User: The problem at this site is mixed chemistry. The target, a cystatin domain-containing protein from Rhododendron, presents a helix carrying both acidic and basic side chains, flanked by strands and loops with apolar patches, aromatic rings and exposed backbone. A binder has to answer charges of both signs without burying any of them badly. These are the sequences.
Target: MQGFDVGDIPGYVFVPVRPFVLYCRESLERIEGYAKFALDDYNKRNNTTYQIVKALKANVDVRTYYITFQVKDMAGSGSGSPTLNFQAKVETFQGQETVLFVAPEP
Starting antibody Fv, VH then VL: VH: QVQLQESGPGLVKPSQTLSLTCTVSAYTIGPYDPWNWIRQHPGKGLEWIGYILGTGSTYYNPSLKSRVTISRDTSKNQFSLKLSSVTAADTAVYYCARLDPPIDVFSWGQGTTLTVSS VL: DIQMTQSPSSLSASVGDRVTITCRASQNIDDILAWYQQKPGKVPKPLIYSASSLQSGVPSRFSGSGSGTDFTLTISSLQPEDVATYFCHQSYSDLRTFGAGTKLELK

Predicted structure:
Amino acid sequence: MQGFDVGDIPGYVFVPVRPFVLYCRESLERIEGYAKFALDDYNKRNNTTYQIVKALKANVDVRTYYITFQVKDMAGSGSGSPTLNFQAKVETFQGQETVLFVAPEP
Amino acid sequence: QVQLQESGPGLVKPSQTLSLTCTVSAYTIGPYDPWNWIRQHPGKGLEWIGYILGTGSTYYNPSLKSRVTISRDTSKNQFSLKLSSVTAADTAVYYCARLDPPIDVFSWGQGTTLTVSS
Amino acid sequence: DIQMTQSPSSLSASVGDRVTITCRASQNIDDILAWYQQKPGKVPKPLIYSASSLQSGVPSRFSGSGSGTDFTLTISSLQPEDVATYFCHQSYSDLRTFGAGTKLELK
Repeated sequence: MQGFDVGDIPGYVFVPVRPFVLYCRESLERIEGYAKFALDDYNKRNNTTYQIVKALKANVDVRTYYITFQVKDMAGSGSGSPTLNFQAKVETFQGQETVLFVAPEP
Repeated sequence: QVQLQESGPGLVKPSQTLSLTCTVSAYTIGPYDPWNWIRQHPGKGLEWIGYILGTGSTYYNPSLKSRVTISRDTSKNQFSLKLSSVTAADTAVYYCARLDPPIDVFSWGQGTTLTVSS
Repeated sequence: DIQMTQSPSSLSASVGDRVTITCRASQNIDDILAWYQQKPGKVPKPLIYSASSLQSGVPSRFSGSGSGTDFTLTISSLQPEDVATYFCHQSYSDLRTFGAGTKLELK
């Protein structure tokens, strides 16, 4: 699970991946925005209609975000659509985002 | 490296609206980065004014909220500050800045001095 | 509102001295704290991010420590070019706040 589960990491020791904070409106909007960006890519490639429910956690390695988030499938149209978790890897560079990976959590 | 440049008047009269524009280069205003305005009164510390995200979402310092509007024009790669009903207390150096989300460090513009005087 | 209380407000030290500047947050901010150096007439320059990580190009005599509410900037051996005002800054909350600054002068 390449960077999705890192635990607590001391801030002064260099590690490739560390927790990214979801404490404020800005950070939450950013992480959910990246998750939605990746989910839109997945839906387009797989002809699915998943919709984000919420971000669950995120980790960051310099400019790469590892996001675990909850989605629901809109295709079933049934009441009480089940949710499942997705994982996405989104790279940011000079104001541009790239989806490196997006799939259901195993 | 992101580069930021403030532009606007050097002098504004009391009760008028201050209007500043920040032009961003070597970086695109993306939807999820926070673009900030910060000011520094003569001989004093730094006061954060507010931010805007590329999506248009804003957050303002409560002490200034009633007088502040921050906007962006992504087609021009710019964001702007308006501060209404200015007084001499608004005289300061105004900076635009990007807070780098992974490390939470500002990249600062050069600053522009604004003087409020009759 | 997260208030950042910085101390001392000013200090004088000699070249070679170990200098310590502190910043206290009114509530937990984890390690989401940066230190800046500002010389007269200049824009602030970042020194430390994430409480303890040294910004690229900053001399190794600068270091940061702390988490939660209590943070320290240390200059292990003061140099003449370190005369400046130093600010801490938190971005844990949407309402960003700065410490009032510490003016560092040579004796």
How should the comparisons be read?

Model: Every structure here is a model, and every ranking comes from computed interface scores, not from measured affinities. Each variant is compared with the template, meaning the best design so far. Numbering runs sequentially along each chain. In the starting model, VH lies over the target's helix, with Tyr32 in CDR-H1 against Arg30, Gly33 and Tyr34. VL covers the neighboring loop around the target's Tyr23 and Cys24.

User: Take a variant with three swaps: VH Pro31Lys in CDR-H1, VH Leu99Lys in CDR-H3 and VL Asp30Glu in CDR-L1. Pro31 packs on the target's Glu97, Leu99 has no steady contact, and Asp30 hydrogen-bonds to Tyr23. What happens?

Model: It comes out ahead in the prediction, and all three swaps enter the template. VH Lys99 forms a salt bridge with the target's Glu26, though it also sits near the like charge of Arg30. VH Lys31 has only slight contact with Glu97, and VL Glu30 loses the hydrogen bond to Tyr23. The new charge pair is a likely contributor, but the swaps came together, so none can claim the gain.

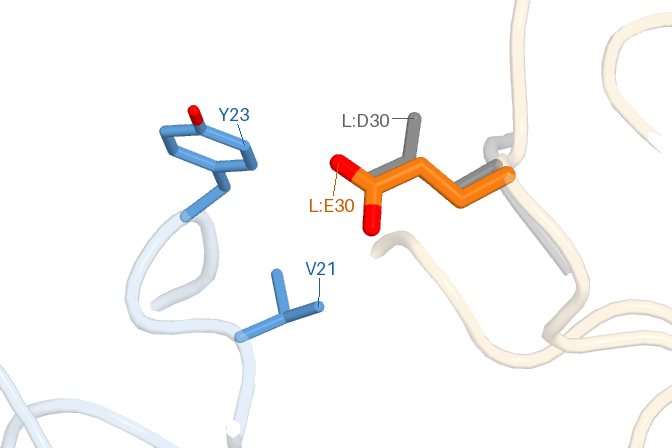
VL Asp30Glu beside the target's Val21 and Tyr23, with the old side chain gray, the new one orange and the target's residues blue. Dashes in these pictures mark polar contacts in a single prediction; the discussion ignores those that don't recur across predictions.

User: Now VH Tyr27Leu in CDR-H1, VH Tyr59Phe in CDR-H2 and VL Arg96Phe in CDR-L3. Tyr27 packs on the target's Gln94 and Gly95, Tyr59 on Arg25, and Arg96 pairs with Glu26. Does the variant hold up?

Model: Predicted binding is much weaker, so the template is unchanged. VH Leu27 keeps Gln94 but loses Gly95, perhaps because it offers less surface than tyrosine. VH Phe59 still packs on Arg25. VL Phe96 replaces the salt bridge with packing on Cys24 and Glu26, while VL Glu30 regains its hydrogen bond to Tyr23. The model doesn't say which swap costs most.

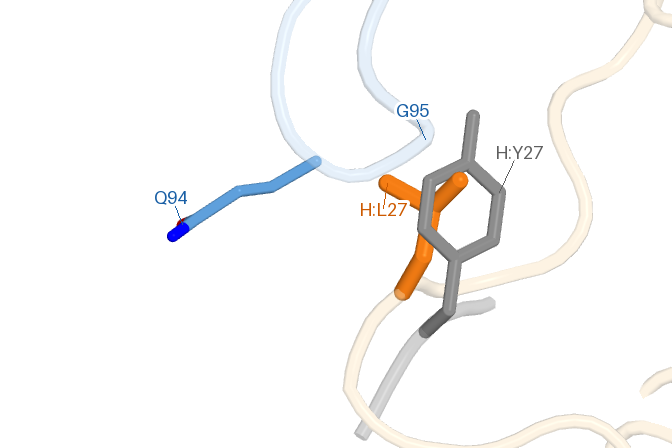
VH Tyr27Leu beside the target's Gln94 and Gly95.

User: What about VH Tyr32Gln and VH Asp33Gly in CDR-H1, with VL Ile32Gln in CDR-L1? Tyr32 lies along the target's helix, Asp33 just grazes Gly95, and VL Ile32 packs on Val21.

Model: This variant is predicted to bind far more weakly, and none of its swaps is kept. The model can't place the altered side chains with confidence, so there are no new contacts to interpret. Two of the swaps do trade apolar or aromatic surface for a polar amide, which may matter, but that is only a guess.

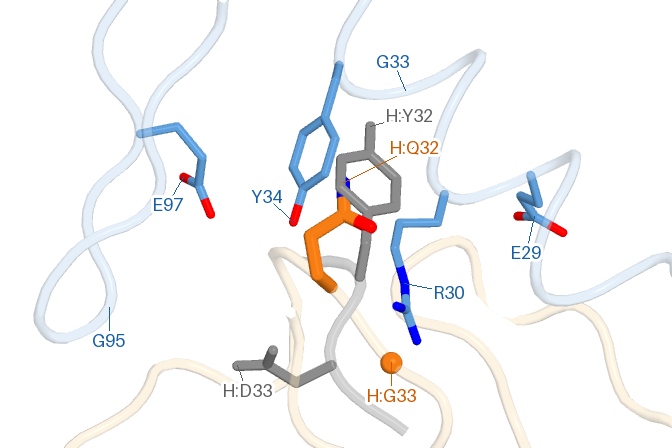
VH Tyr32Gln and Asp33Gly near the target's Glu29, Arg30, Gly33, Tyr34, Gly95 and Glu97.

User: Consider VH Tyr27His, VH Leu53Arg in CDR-H2 and VL Asp94Leu in CDR-L3. Leu53 packs on the target's Glu29, so arginine would bring an opposite charge. Asp94 hydrogen-bonds to the backbone of Arg25 and Glu26.

Model: The variant comes out behind in the prediction, and the template stands. VH Arg53 does form a salt bridge with Glu29, and VH His27 still packs on Gln94. But the whole pose shifts, and VH Tyr32 loses its contacts with Glu29 and Arg30. One probable cost is VL Leu94, whose side chain can't hydrogen-bond as aspartate does. The three effects remain entangled.

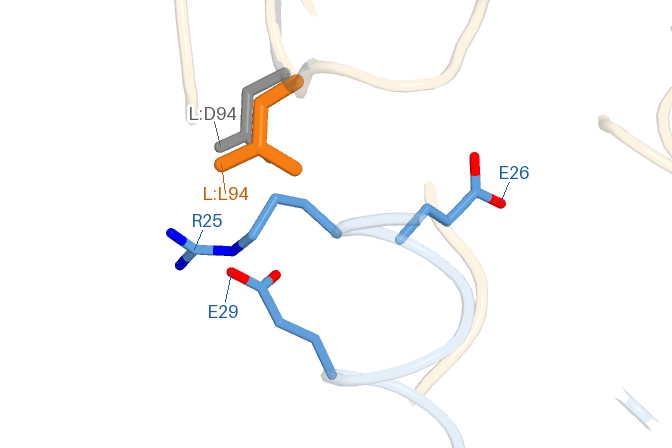
VL Asp94Leu near the target's Arg25, Glu26 and Glu29, with the old binder laid onto the new pose.

User: Try VH Lys99Phe and VH Val105Ile in CDR-H3, plus VL Ile32Arg. Lys99 holds the salt bridge to the target's Glu26, and Val105 makes no steady contact.

Model: Computed binding goes down, so these swaps are set aside. VH Phe99 has no steady contact with the target; lacking a charge, it can't replace lysine's pairing with Glu26, which probably hurts. VH Ile105 touches nothing steadily either. VL Arg32 still packs on Val21 but comes near the like charge of Arg18. The variant doesn't separate these effects.

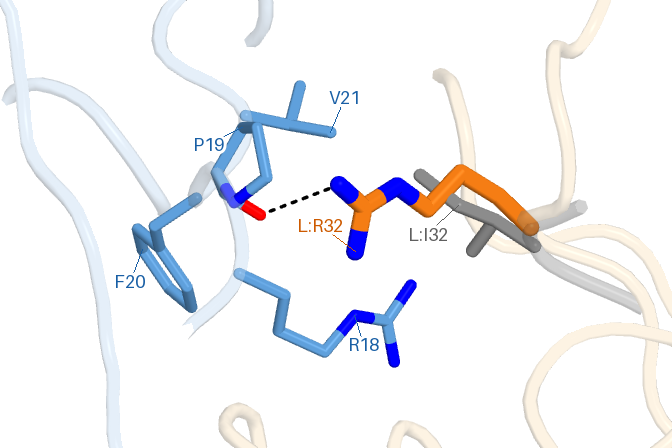
VL Ile32Arg near the target's Arg18, Pro19, Phe20 and Val21.

User: Now a single swap, VH Leu53Phe, where leucine packs on the target's Glu29. What does a ring do there?

Model: It is predicted to bind more tightly, and VH Phe53 joins the template. The ring packs on both Glu26 and Glu29, probably because it is larger than leucine. Elsewhere, VH Lys31 now packs on Glu97 and makes a backbone hydrogen bond to it, and VH Thr28 regains a backbone pairing with Gln94. VH Thr55 loses its hydrogen bond to Glu29. With only one swap, the predicted gain belongs to Phe53 and the rearrangement that accompanies it.

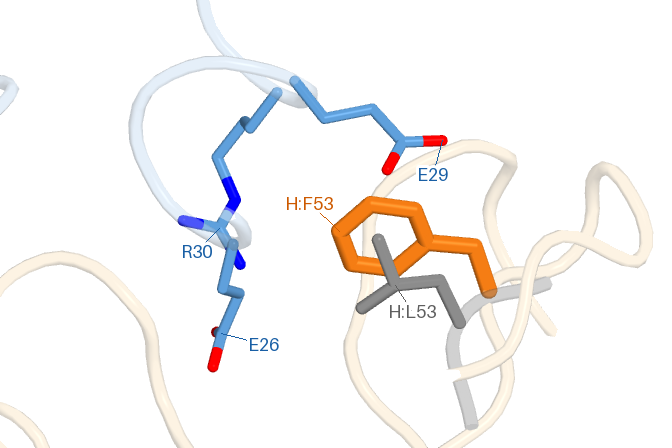
VH Leu53Phe near the target's Glu26, Glu29 and Arg30.

User: Another single swap: VH Lys99His. Histidine can still reach for the target's Glu26, so is that enough?

Model: No, computed binding goes down sharply, and Lys99 stays. VH His99 hydrogen-bonds to Glu26 and packs on it, so the contact survives but the salt bridge doesn't. Histidine is often neutral, which probably makes it a poorer partner for an acid than lysine. VH Lys31 also loses its contacts with Glu97.

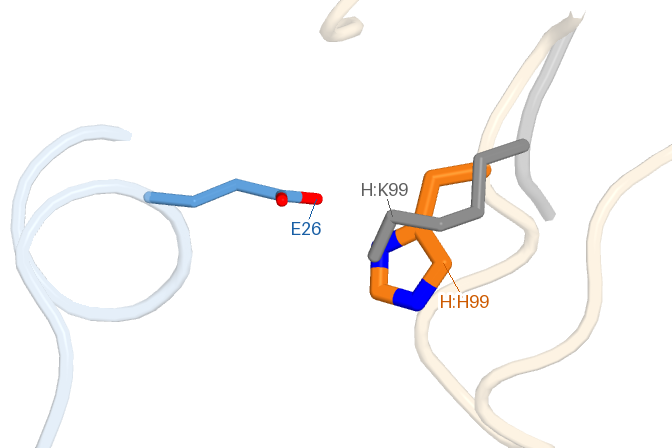
VH Lys99His beside the target's Glu26.

User: What does VL Ile32Arg do by itself? In the present template, the isoleucine packs on the target's Tyr23.

Model: Predicted binding stays about level, so the swap isn't carried forward. VL Arg32 still packs on Tyr23, which may be why little changes. VH Pro102 does lose its backbone hydrogen bond to Arg18, with no clear effect on the ranking.

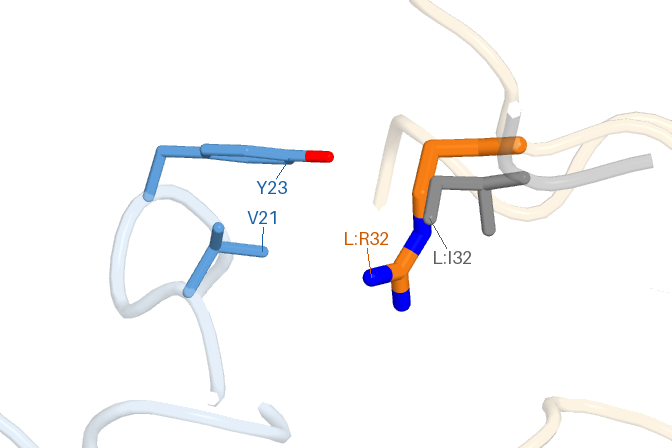
VL Ile32Arg beside the target's Val21 and Tyr23.

User: Then VH Gly30Asn in CDR-H1 with VH Lys99Gln and VH Pro102Tyr in CDR-H3. Gly30 only skims the target's Gly95 and Glu97, while Pro102 packs on Val60 and makes a backbone hydrogen bond to Arg18.

Model: This one falls far behind in the prediction, and the template keeps its own residues. That happens despite added contacts: VH Asn30 hydrogen-bonds to Glu97, and VH Tyr102 packs on Arg18, Val60, Asp61 and Val62. VH Gln99, however, is neutral and gives up the salt bridge with Glu26, a probable part of the loss. More contact doesn't guarantee a better prediction.

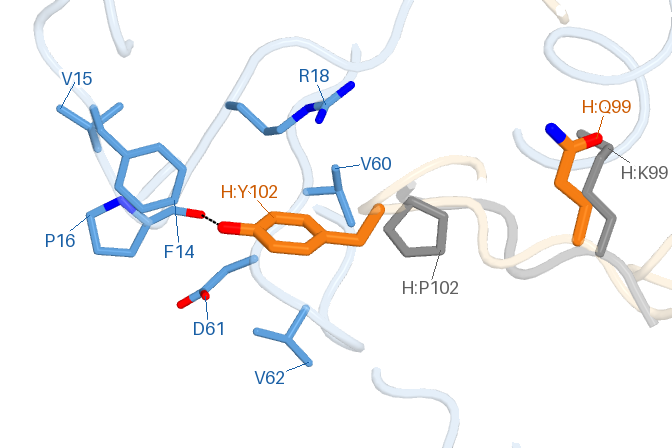
VH Pro102Tyr and Lys99Gln near the target's Phe14, Val15, Pro16, Arg18, Val60, Asp61 and Val62.

User: How about three swaps in CDR-H1: VH Gly30Glu, VH Tyr32Arg and VH Asp33Thr? Arginine at 32 could pair with the target's Glu97.

Model: It does pair with Glu97, yet predicted binding is much weaker and the template is retained. VH Arg32 keeps Gly33 and Tyr34 but loses the packing on Glu29 and Arg30. A positive side chain probably suits the surroundings of Arg30 less well than tyrosine's neutral ring. VH Glu30 and Thr33 make no steady contact, and VH Lys31 loses Glu97. The blame can't be divided among the three.

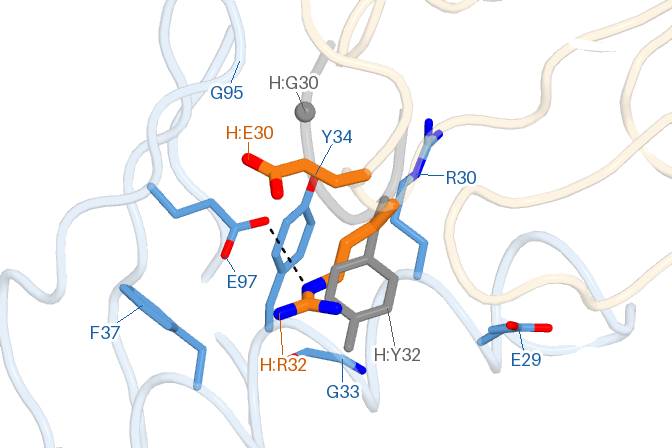
VH Tyr32Arg and Gly30Glu near the target's Glu29, Arg30, Gly33, Tyr34, Phe37, Gly95 and Glu97.

User: And VL Asp31Asn alone, in CDR-L1? The aspartate has no steady contact with the target.

Model: The prediction barely moves, so Asp31 remains. VL Asn31 comes only marginally near the target's Gly11. Removing a charge that had no partner at the interface probably costs little and gains little.

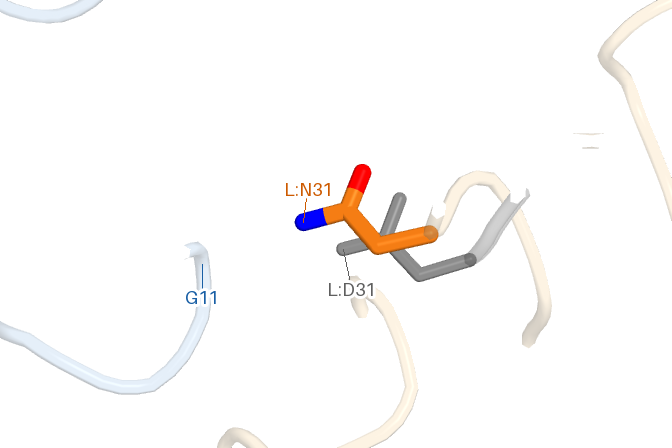
VL Asp31Asn near the target's Gly11.

User: Suppose VH Lys31Arg and VH Tyr32Arg in CDR-H1 are combined with VH Tyr59Leu in CDR-H2. Lys31 contacts the target's Glu97, and Tyr59 packs on Arg25.

Model: The variant is predicted to bind far more weakly, and the template is left alone. VH Arg32 again gains a salt bridge with Glu97, this time while still packing on Arg30, whose like charge is probably unhelpful. VH Arg31 loses steady contact altogether, and VH Leu59 keeps only a trace of the packing on Arg25. Any of these could contribute.

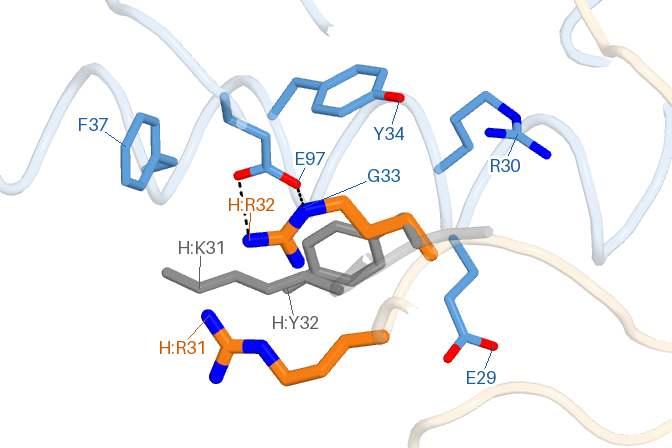
VH Tyr32Arg and Lys31Arg near the target's Glu29, Arg30, Gly33, Tyr34, Phe37 and Glu97.

User: Next, VH Thr28Tyr in CDR-H1, VH Lys99His, and VL Ile32Phe. Thr28 pairs through its backbone with the target's Gln94.

Model: The variant comes out behind, by computed ranking, so no swap is adopted. VH Tyr28 keeps the backbone pairing and adds packing on Gly95 and Gln96. VL Phe32 packs on Val21 instead of Tyr23. VH His99 again exchanges the salt bridge with Glu26 for a hydrogen bond and packing. Since that swap weakens the prediction by itself, it is a likely cause here, though the other two aren't tested separately.

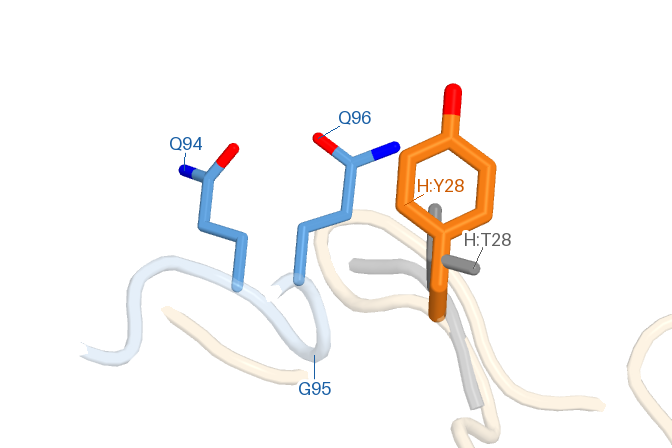
VH Thr28Tyr near the target's Gln94, Gly95 and Gln96.

User: What of VH Tyr27Lys with VH Ser57Arg and VH Tyr59Trp in CDR-H2? Ser57 hydrogen-bonds to the target's Glu29, so arginine could add charge pairing.

Model: Predicted binding is much weaker, and the template doesn't change. VH Arg57 makes the salt bridge with Glu29, and VH Trp59 still packs on Arg25. VH Lys27, though, has no steady contact where tyrosine packed on Gln94 and Gly95. Losing that aromatic surface is a plausible cost, but the variant doesn't isolate it.

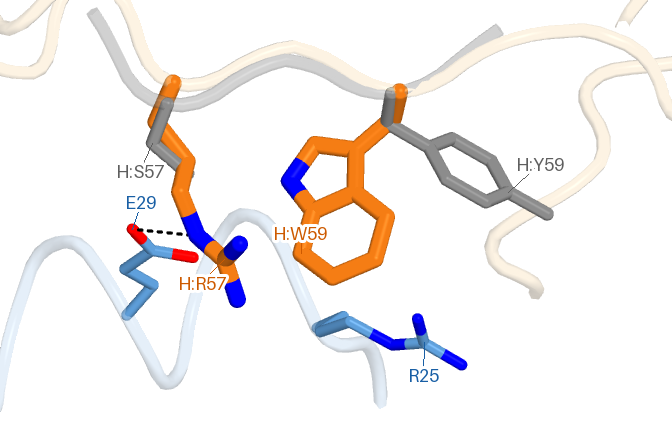
VH Tyr59Trp and Ser57Arg near the target's Arg25 and Glu29.

User: Finally for this list, VH Asp104Glu in CDR-H3, VL Ile32Arg and VL Arg96Ser in CDR-L3. Asp104 has no steady contact, and Arg96 forms a salt bridge with the target's Glu26.

Model: Computed binding goes up, and all three swaps enter the template. VL Arg32 now packs on Val21 and Tyr23 and hydrogen-bonds to Tyr23, as does VL Glu30. VL Ser96 has no steady contact, so the Arg96 salt bridge is gone, while VH Lys99 still pairs with Glu26. That remaining pair may make the loss tolerable. VH Glu104 touches nothing steadily. Arg32 alone was about neutral earlier, so the gain rests on one of the other swaps or on the combination; the contacts don't settle which.

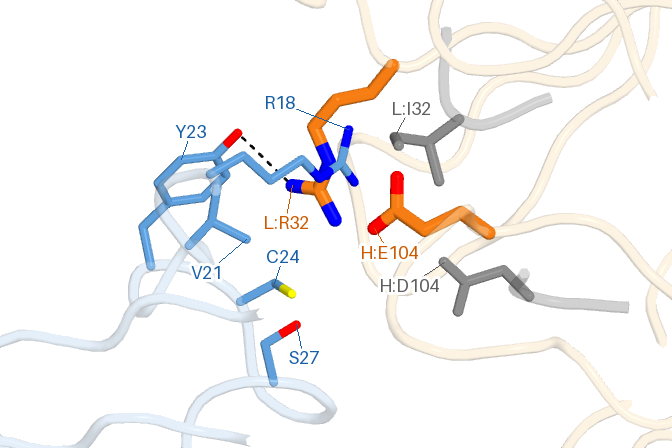
VL Ile32Arg and VH Asp104Glu near the target's Arg18, Val21, Tyr23, Cys24 and Ser27.

User: So which design ranks best overall, and what does this target want from a binder?

Model: That latest variant is the overall best, and its predicted binding is far stronger than the starting design's.
Best design, VH then VL: VH: QVQLQESGPGLVKPSQTLSLTCTVSAYTIGKYDPWNWIRQHPGKGLEWIGYIFGTGSTYYNPSLKSRVTISRDTSKNQFSLKLSSVTAADTAVYYCARKDPPIEVFSWGQGTTLTVSS VL: DIQMTQSPSSLSASVGDRVTITCRASQNIEDRLAWYQQKPGKVPKPLIYSASSLQSGVPSRFSGSGSGTDFTLTISSLQPEDVATYFCHQSYSDLSTFGAGTKLELK

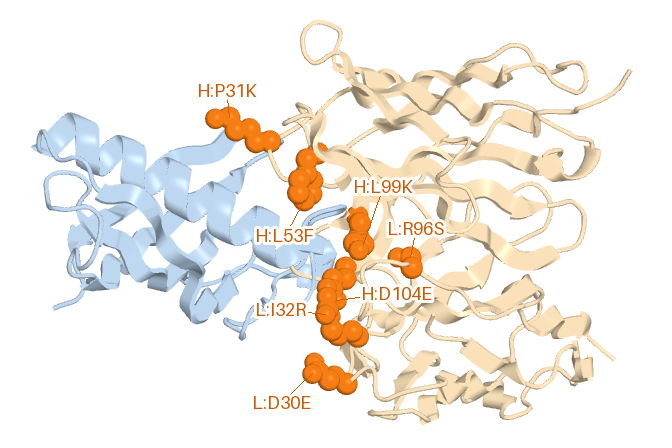
The whole final complex, with the target pale blue, the binder pale orange and the side chains that differ from the start as orange spheres.

The predictions most clearly favor a lysine at VH 99, facing the target's Glu26. Histidine alone is much worse there, and the variants with phenylalanine or glutamine also fall behind. They also favor a large aromatic at VH 53, where phenylalanine spans Glu26 and Glu29; arginine appears only in a losing combination.

VH Tyr32 looks important for the helix around Arg30, Gly33 and Tyr34. Every variant replacing it ranks far lower, even when arginine reaches Glu97, but always alongside other swaps. The same doubt applies to VH Tyr27 over Gln94 and Gly95, and to VH Tyr59 over Arg25. Keeping these aromatics is the safer choice. So is keeping VL Asp94, which hydrogen-bonds to the backbone of Arg25 and Glu26.

Around the target's Tyr23, VL 32 accepts isoleucine or arginine, and VL Glu30 can add a hydrogen bond. At VL 96, the salt bridge to Glu26 appears dispensable when VH Lys99 is present, since serine sits in the best design.

What the predictions advise against is giving up the lysine facing Glu26, placing arginine at VH 32 near Arg30, or trading an established aromatic contact for a new salt bridge on the assumption that charge pairing always wins.